# A minibinder against a bacterial integrase catalytic domain-containing protein

The target was a bacterial integrase catalytic domain-containing protein.

Target sequence: MTALDQCWSMDFVADNLFNGHRVRALTIVDNFSRECLALEVGQGLRGDDVVAVMDRLKHSLGRIPQRLQTDNGSEFISKSMDRWAYENRVTMDCSRPGKPTDNAFIESFNGSLRDECLNVHGFLSLEDAQEKIEQWRQEYNHFRPHSSLNNLTPAEFARSHQKGPDL

Starting binder sequence: MSAEERRERRERYDRAIYEEARAALPGGSREELIEAFTQWLSRKRVEGMIRERYADIQVERFAAQVGMPVEELRRRFEARVEEMRR

All structures and binding effects described here were computed, and experiments would be needed to confirm them.

## The helices facing target N16 and F18

The first mutant changed the binder from E to R at position 5 and from E to L at position 47. E5, in helix 1, had no steady contact with the target. E47, in helix 2, made a hydrogen bond to target N16 and a salt bridge to target R22. The pair was predicted to be advantageous, and this mutant became the template, the design on which further edits were made. L47 only grazed target N16, R5 found no steady partner, and binder M1 lost its contact with target F143. The contacts did not explain the gain.

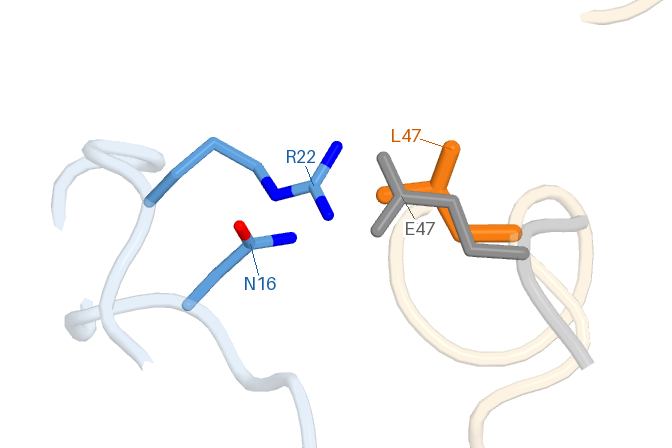
E to L at position 47 beside target N16 and R22, with the old side chain in gray, the new one in orange and target residues in blue. In every panel, a dashed line is a polar contact in that particular model; some don't hold up in repeat predictions, and the text doesn't count them.

The second mutant combined A to M at position 16 with W to R at position 40. Binder A16, in helix 1, lightly touched target V120 and H121, while W40, in helix 2, lay against target F18, H121 and G122. The edits were predicted to be severely damaging, and the template was kept. The mutant could not be placed on the target with confidence. Putting a charge where a broad aromatic ring had covered F18 was a plausible cause, although the edit at position 16 could have contributed.

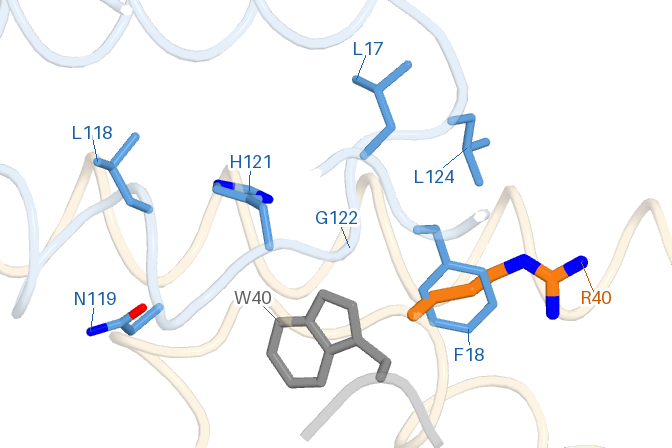
W to R at position 40, with the mutant laid onto the template's pose among target L17, F18, L118, N119, H121, G122 and L124.

## The loop beside target R114 and N119

The edit I to M at position 50 altered a binder loop residue that rested on target N119. This mutant came out behind in the prediction and was dropped. M50 still met N119, and contacts appeared between binder R5 and target F143 and between binder W40 and target N119. These offered no clear reason for the decline, though flexible methionine may have supported the loop less well than β-branched isoleucine.

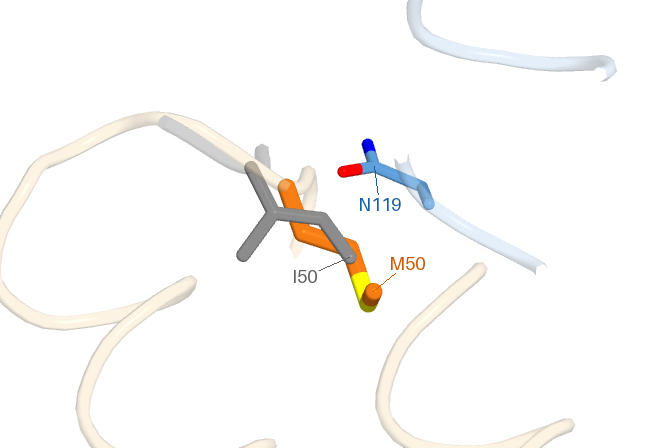
I to M at position 50, beside target N119.

The neighboring loop residue was changed from M to L at position 49. The methionine lay against target A14, D15 and N16, and its backbone formed hydrogen bonds to target R114 and N119. The mutant was predicted to bind more tightly and became the template. L49 preserved those backbone bonds and now leaned on R114. The shorter, less flexible leucine may have settled there at a smaller cost in conformational freedom.

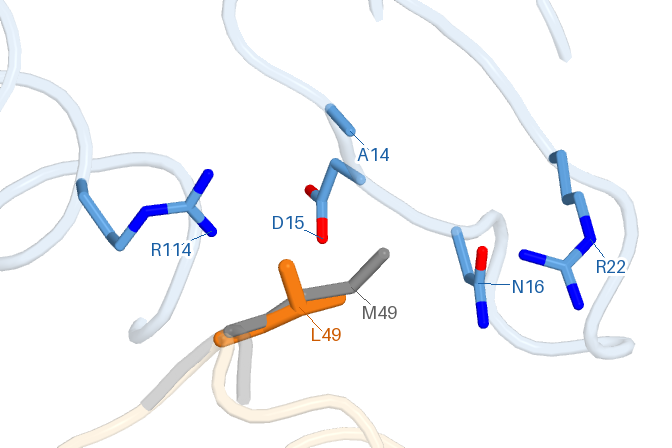
M to L at position 49, with target A14, D15, N16, R22 and R114.

## Binder arginines and the loop

Another mutant joined R to A at position 12 with I to M at position 50. Binder R12, in helix 1, formed a salt bridge with target E139, and I50 rested on target N119. The combination was predicted to be very harmful and was not kept. A12 had no steady target contact, M50 remained on N119, and binder K44 came near the like-charged target R114. Loss of the salt bridge probably added to the cost of the methionine.

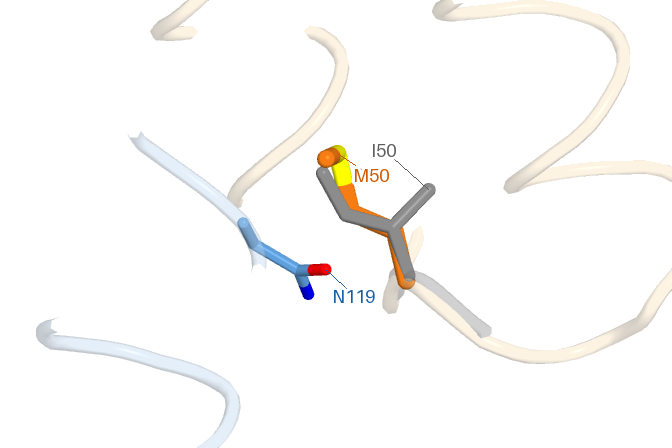
I to M at position 50 in the double mutant, with target N119.

In helix 2, R to E at position 43 reversed the charge of a residue that lay against target G20. The mutant fell far behind in the prediction, leaving the template unchanged. E43 only brushed target N16 and G20. Binder R9 lost its salt bridge to target E139, while binder K44 lost its packing against target N119 and approached target R114. Glutamate may have been too short to replace arginine's contact, and its charge may have disturbed the neighboring lysine.

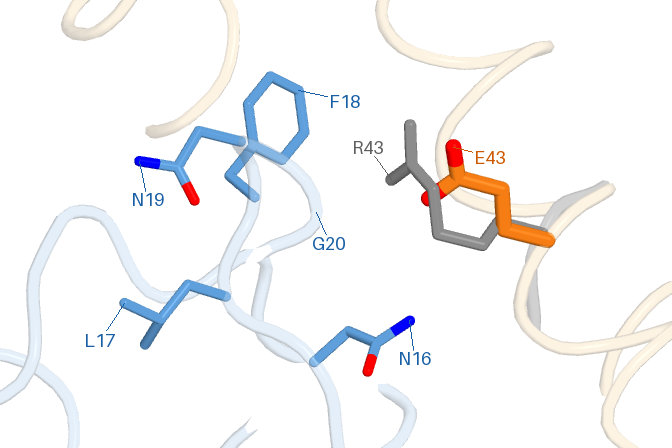
R to E at position 43, beside the target segment from N16 to G20.

The edit I to M at position 50 was then made alone on the template containing L49, where the isoleucine still touched target N119. This mutant was predicted to bind more weakly and was set aside. M50 kept the contact, but binder R9 lost its salt bridge to target E139, and binder A21 and K44 lost their packing against target F18 and N119, respectively. The setback was smaller than when alanine had also replaced R12, which supported a useful role for that arginine.

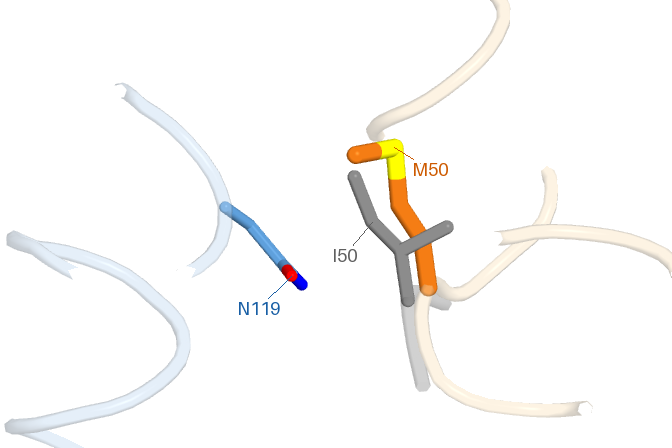
I to M at position 50 as a single edit, next to target N119.

## Helix 1 and the loop along the target surface

The next mutant carried Y to L at position 13 and L to D at position 49. Binder Y13, in helix 1, touched target V120 and hydrogen-bonded to target E139. L49 leaned on target R114, with backbone bonds to R114 and N119. Together the edits were predicted to be damaging, and neither was retained. L13 only skimmed target V120 and H121, and binder I17 shifted to those residues from target F18. D49 gained a salt bridge to R114 but lost the backbone bond to it, and sat near the negative target D15. Repulsion there may have offset the new ion pair, although the edits' effects could not be separated.

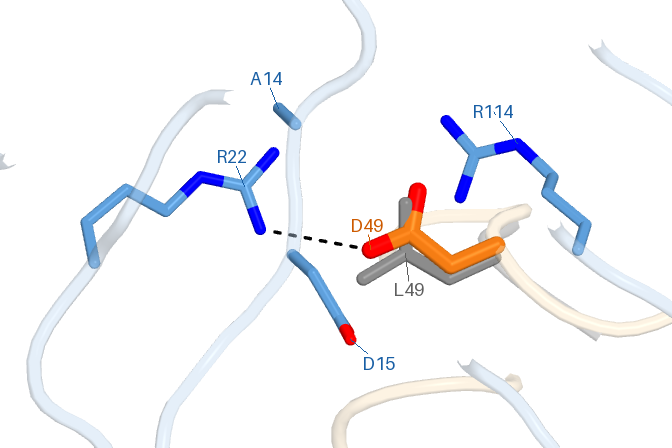
L to D at position 49, with target A14, D15, R22 and R114.

Within helix 1, R to H at position 12 was paired with I to M at position 17. Binder R12 had its salt bridge to target E139, and I17 touched target F18. The mutant was predicted to bind much more weakly, so the template stood. H12 made no steady contact, whereas M17 spread across target F18, H121 and G122. Binder A21 and K44 lost their packing against the target. Histidine, shorter and usually neutral, was probably a poor substitute for arginine, though methionine may have shared the blame.

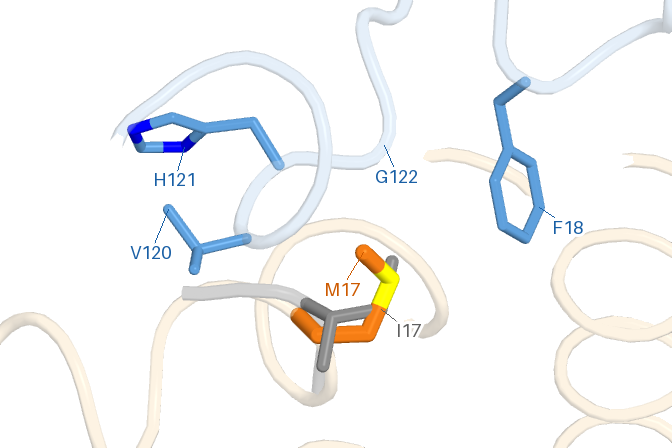
I to M at position 17, among target F18, V120, H121 and G122.

A turn farther along the helix, A to V at position 21 enlarged a side chain that touched target F18. The edit was predicted to be harmful and was discarded. V21 still met F18, and binder R43 gained a hydrogen bond to the F18 backbone. However, binder I17 lost its packing against F18, as did binder E20 against target G122. The extra bulk may have held this part of the helix away from the target.

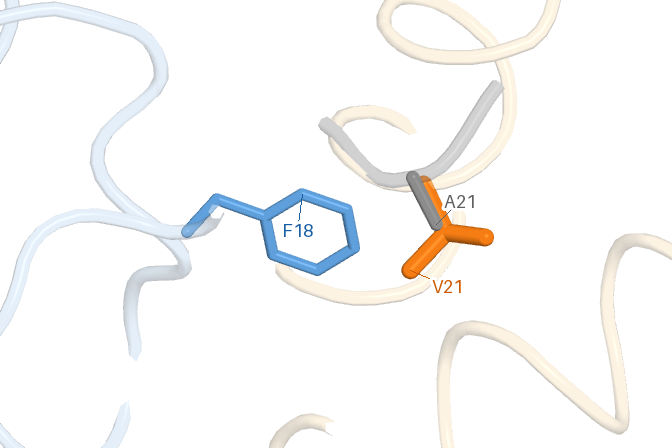
A to V at position 21, against target F18.

Back in the loop, I to L at position 50 moved the branch point of the side chain resting on target N119. The prediction put this mutant far behind the template, which was kept. L50 still touched N119, but binder L49 lost its backbone bond to target R114, and binder K44 drew near that arginine. Since methionine had also fared poorly, the loop seemed to depend on isoleucine's shape as well as its hydrophobicity.

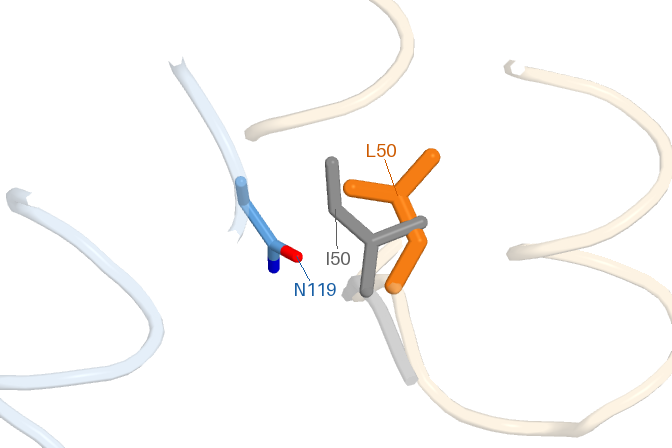
I to L at position 50, beside target N119.

A further mutant combined E to R at position 20 with R to Q at position 61. Binder E20 lay against target H121 and G122, hydrogen-bonding to H121 and to the G122 backbone. It also formed a salt bridge with target K132 while sitting near the negative target D128. R61, in helix 3, only grazed target V120. The pair was predicted to be strongly damaging and was not carried forward. The binder shifted on the target, with R20 touching target L124, pairing with D128 and lying near the positive K132. Q61 had no steady contact, and binder A21 and A24 left target F18. The long arginine may have displaced helix 1, but it was not tested alone.

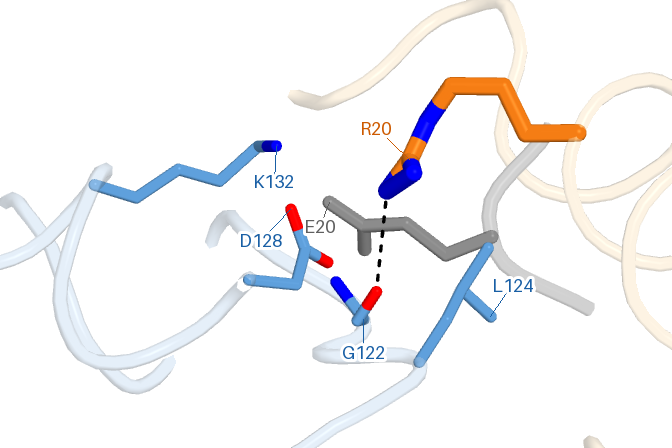
E to R at position 20, with the template laid onto the mutant's pose near target G122, L124, D128 and K132.

The edits F to L at position 37 and L to F at position 49 came together. Binder F37, in helix 2, had only a glancing contact with target F18, while L49 leaned on target R114 and made backbone bonds to R114 and N119. This mutant was predicted to bind more weakly and was dropped. L37 had no steady contact. F49 covered target A14, D15 and R114 but lost the backbone bond to R114, and binder Q58 lost its bond to the backbone of target N119. Helix 1 gained contacts with target V120 and W136. The ring may have been too bulky for the loop to seat properly, though position 37 could also have mattered.

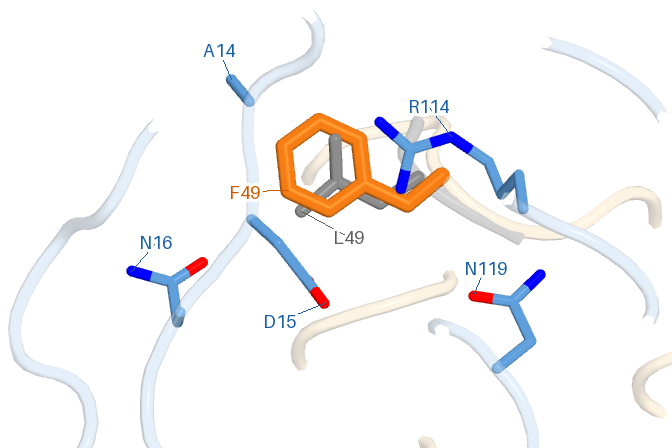
L to F at position 49, with target A14, D15, N16, R114 and N119.

Next, Y to H at position 13 accompanied R to K at position 51. Binder Y13 touched target V120 and bonded to target E139, and R51, in the loop, formed a salt bridge with target D115. The edits were predicted to be very harmful, and the template stayed as it was. H13 kept the V120 contact without the hydrogen bond, and K51 had no steady partner. Binder R9 also lost its salt bridge to E139, and binder I17 moved from target F18 to V120 and H121. Lysine kept the charge but lacked arginine's reach and forked hydrogen-bonding group, so the lost pairing with D115 was a plausible, unproven contributor.

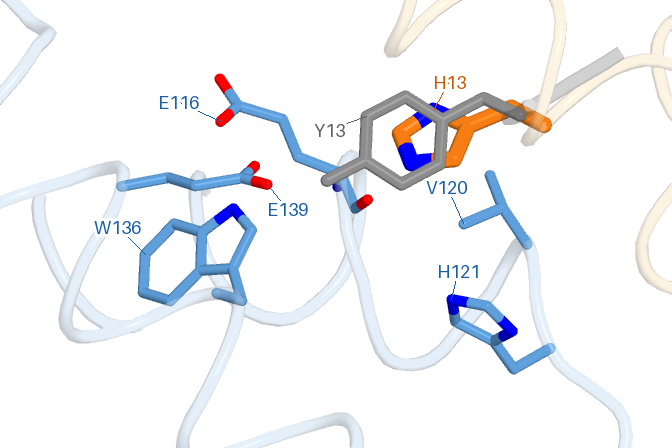
Y to H at position 13, among target E116, V120, H121, W136 and E139.

Another mutant in helix 1 carried Y to E at position 13 and E to S at position 20. Binder Y13 contacted target V120 and E139, while E20 engaged target H121, G122 and K132 close to the like-charged D128. The mutant came out ahead in the prediction and became the template. E13 still touched V120, and S20 kept the packing against G122 and the bond to its backbone. Binder A16 settled onto V120 and binder Q58 gained a bond to the V120 backbone, although binder W40 lost its contact with H121. Small, neutral serine may have relieved repulsion from D128 and let the helix reseat, but neither edit could be credited alone.

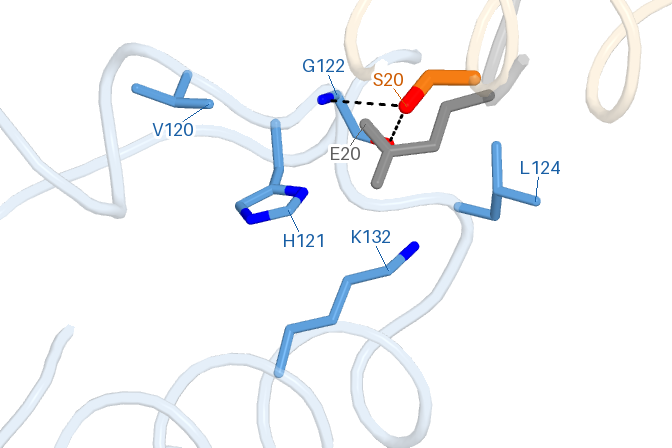
E to S at position 20, with target V120, H121, G122, L124 and K132.

## The interface as a whole

That template was the best design overall. It carried E to R at position 5, Y to E at position 13, E to S at position 20, E to L at position 47 and M to L at position 49. It was predicted to bind much more tightly than the starting design, and its interface was modelled with confidence.

Final binder sequence: MSAERRRERREREDRAIYESARAALPGGSREELIEAFTQWLSRKRVLGLIRERYADIQVERFAAQVGMPVEELRRRFEARVEEMRR

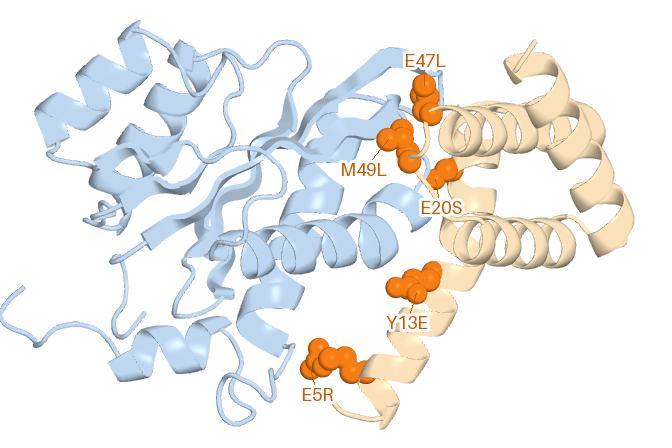
The final complex, with the target in pale blue, the binder in pale orange and the side chains that differ from the start as orange spheres.

The predictions favored a closely fitted nonpolar surface around target F18, supplied by binder I17, A24, A36 and the aromatic W40, with alanine preferred over valine at position 21. At target R114 and N119, they favored leucine at binder position 49, with its backbone bonds intact, and isoleucine at position 50. Binder S20, K44 and Q58 added hydrogen bonds to the target backbone between L118 and G122.

Around this core, the favored design placed positive side chains opposite target acids: R9 with E116, R12 with E139, K44 with D15 and R51 with D115. Binder R43 lay against target G20. Not every salt bridge was needed, since mutants that gave up those to target R22 and K132 came out ahead.

The predictions disfavored methionine or leucine at binder position 50 and glutamate at 43. On the weaker evidence of paired edits, they also argued against arginine at 20 or 40, aspartate or phenylalanine at 49, and shorter replacements for the arginines at 12 and 51.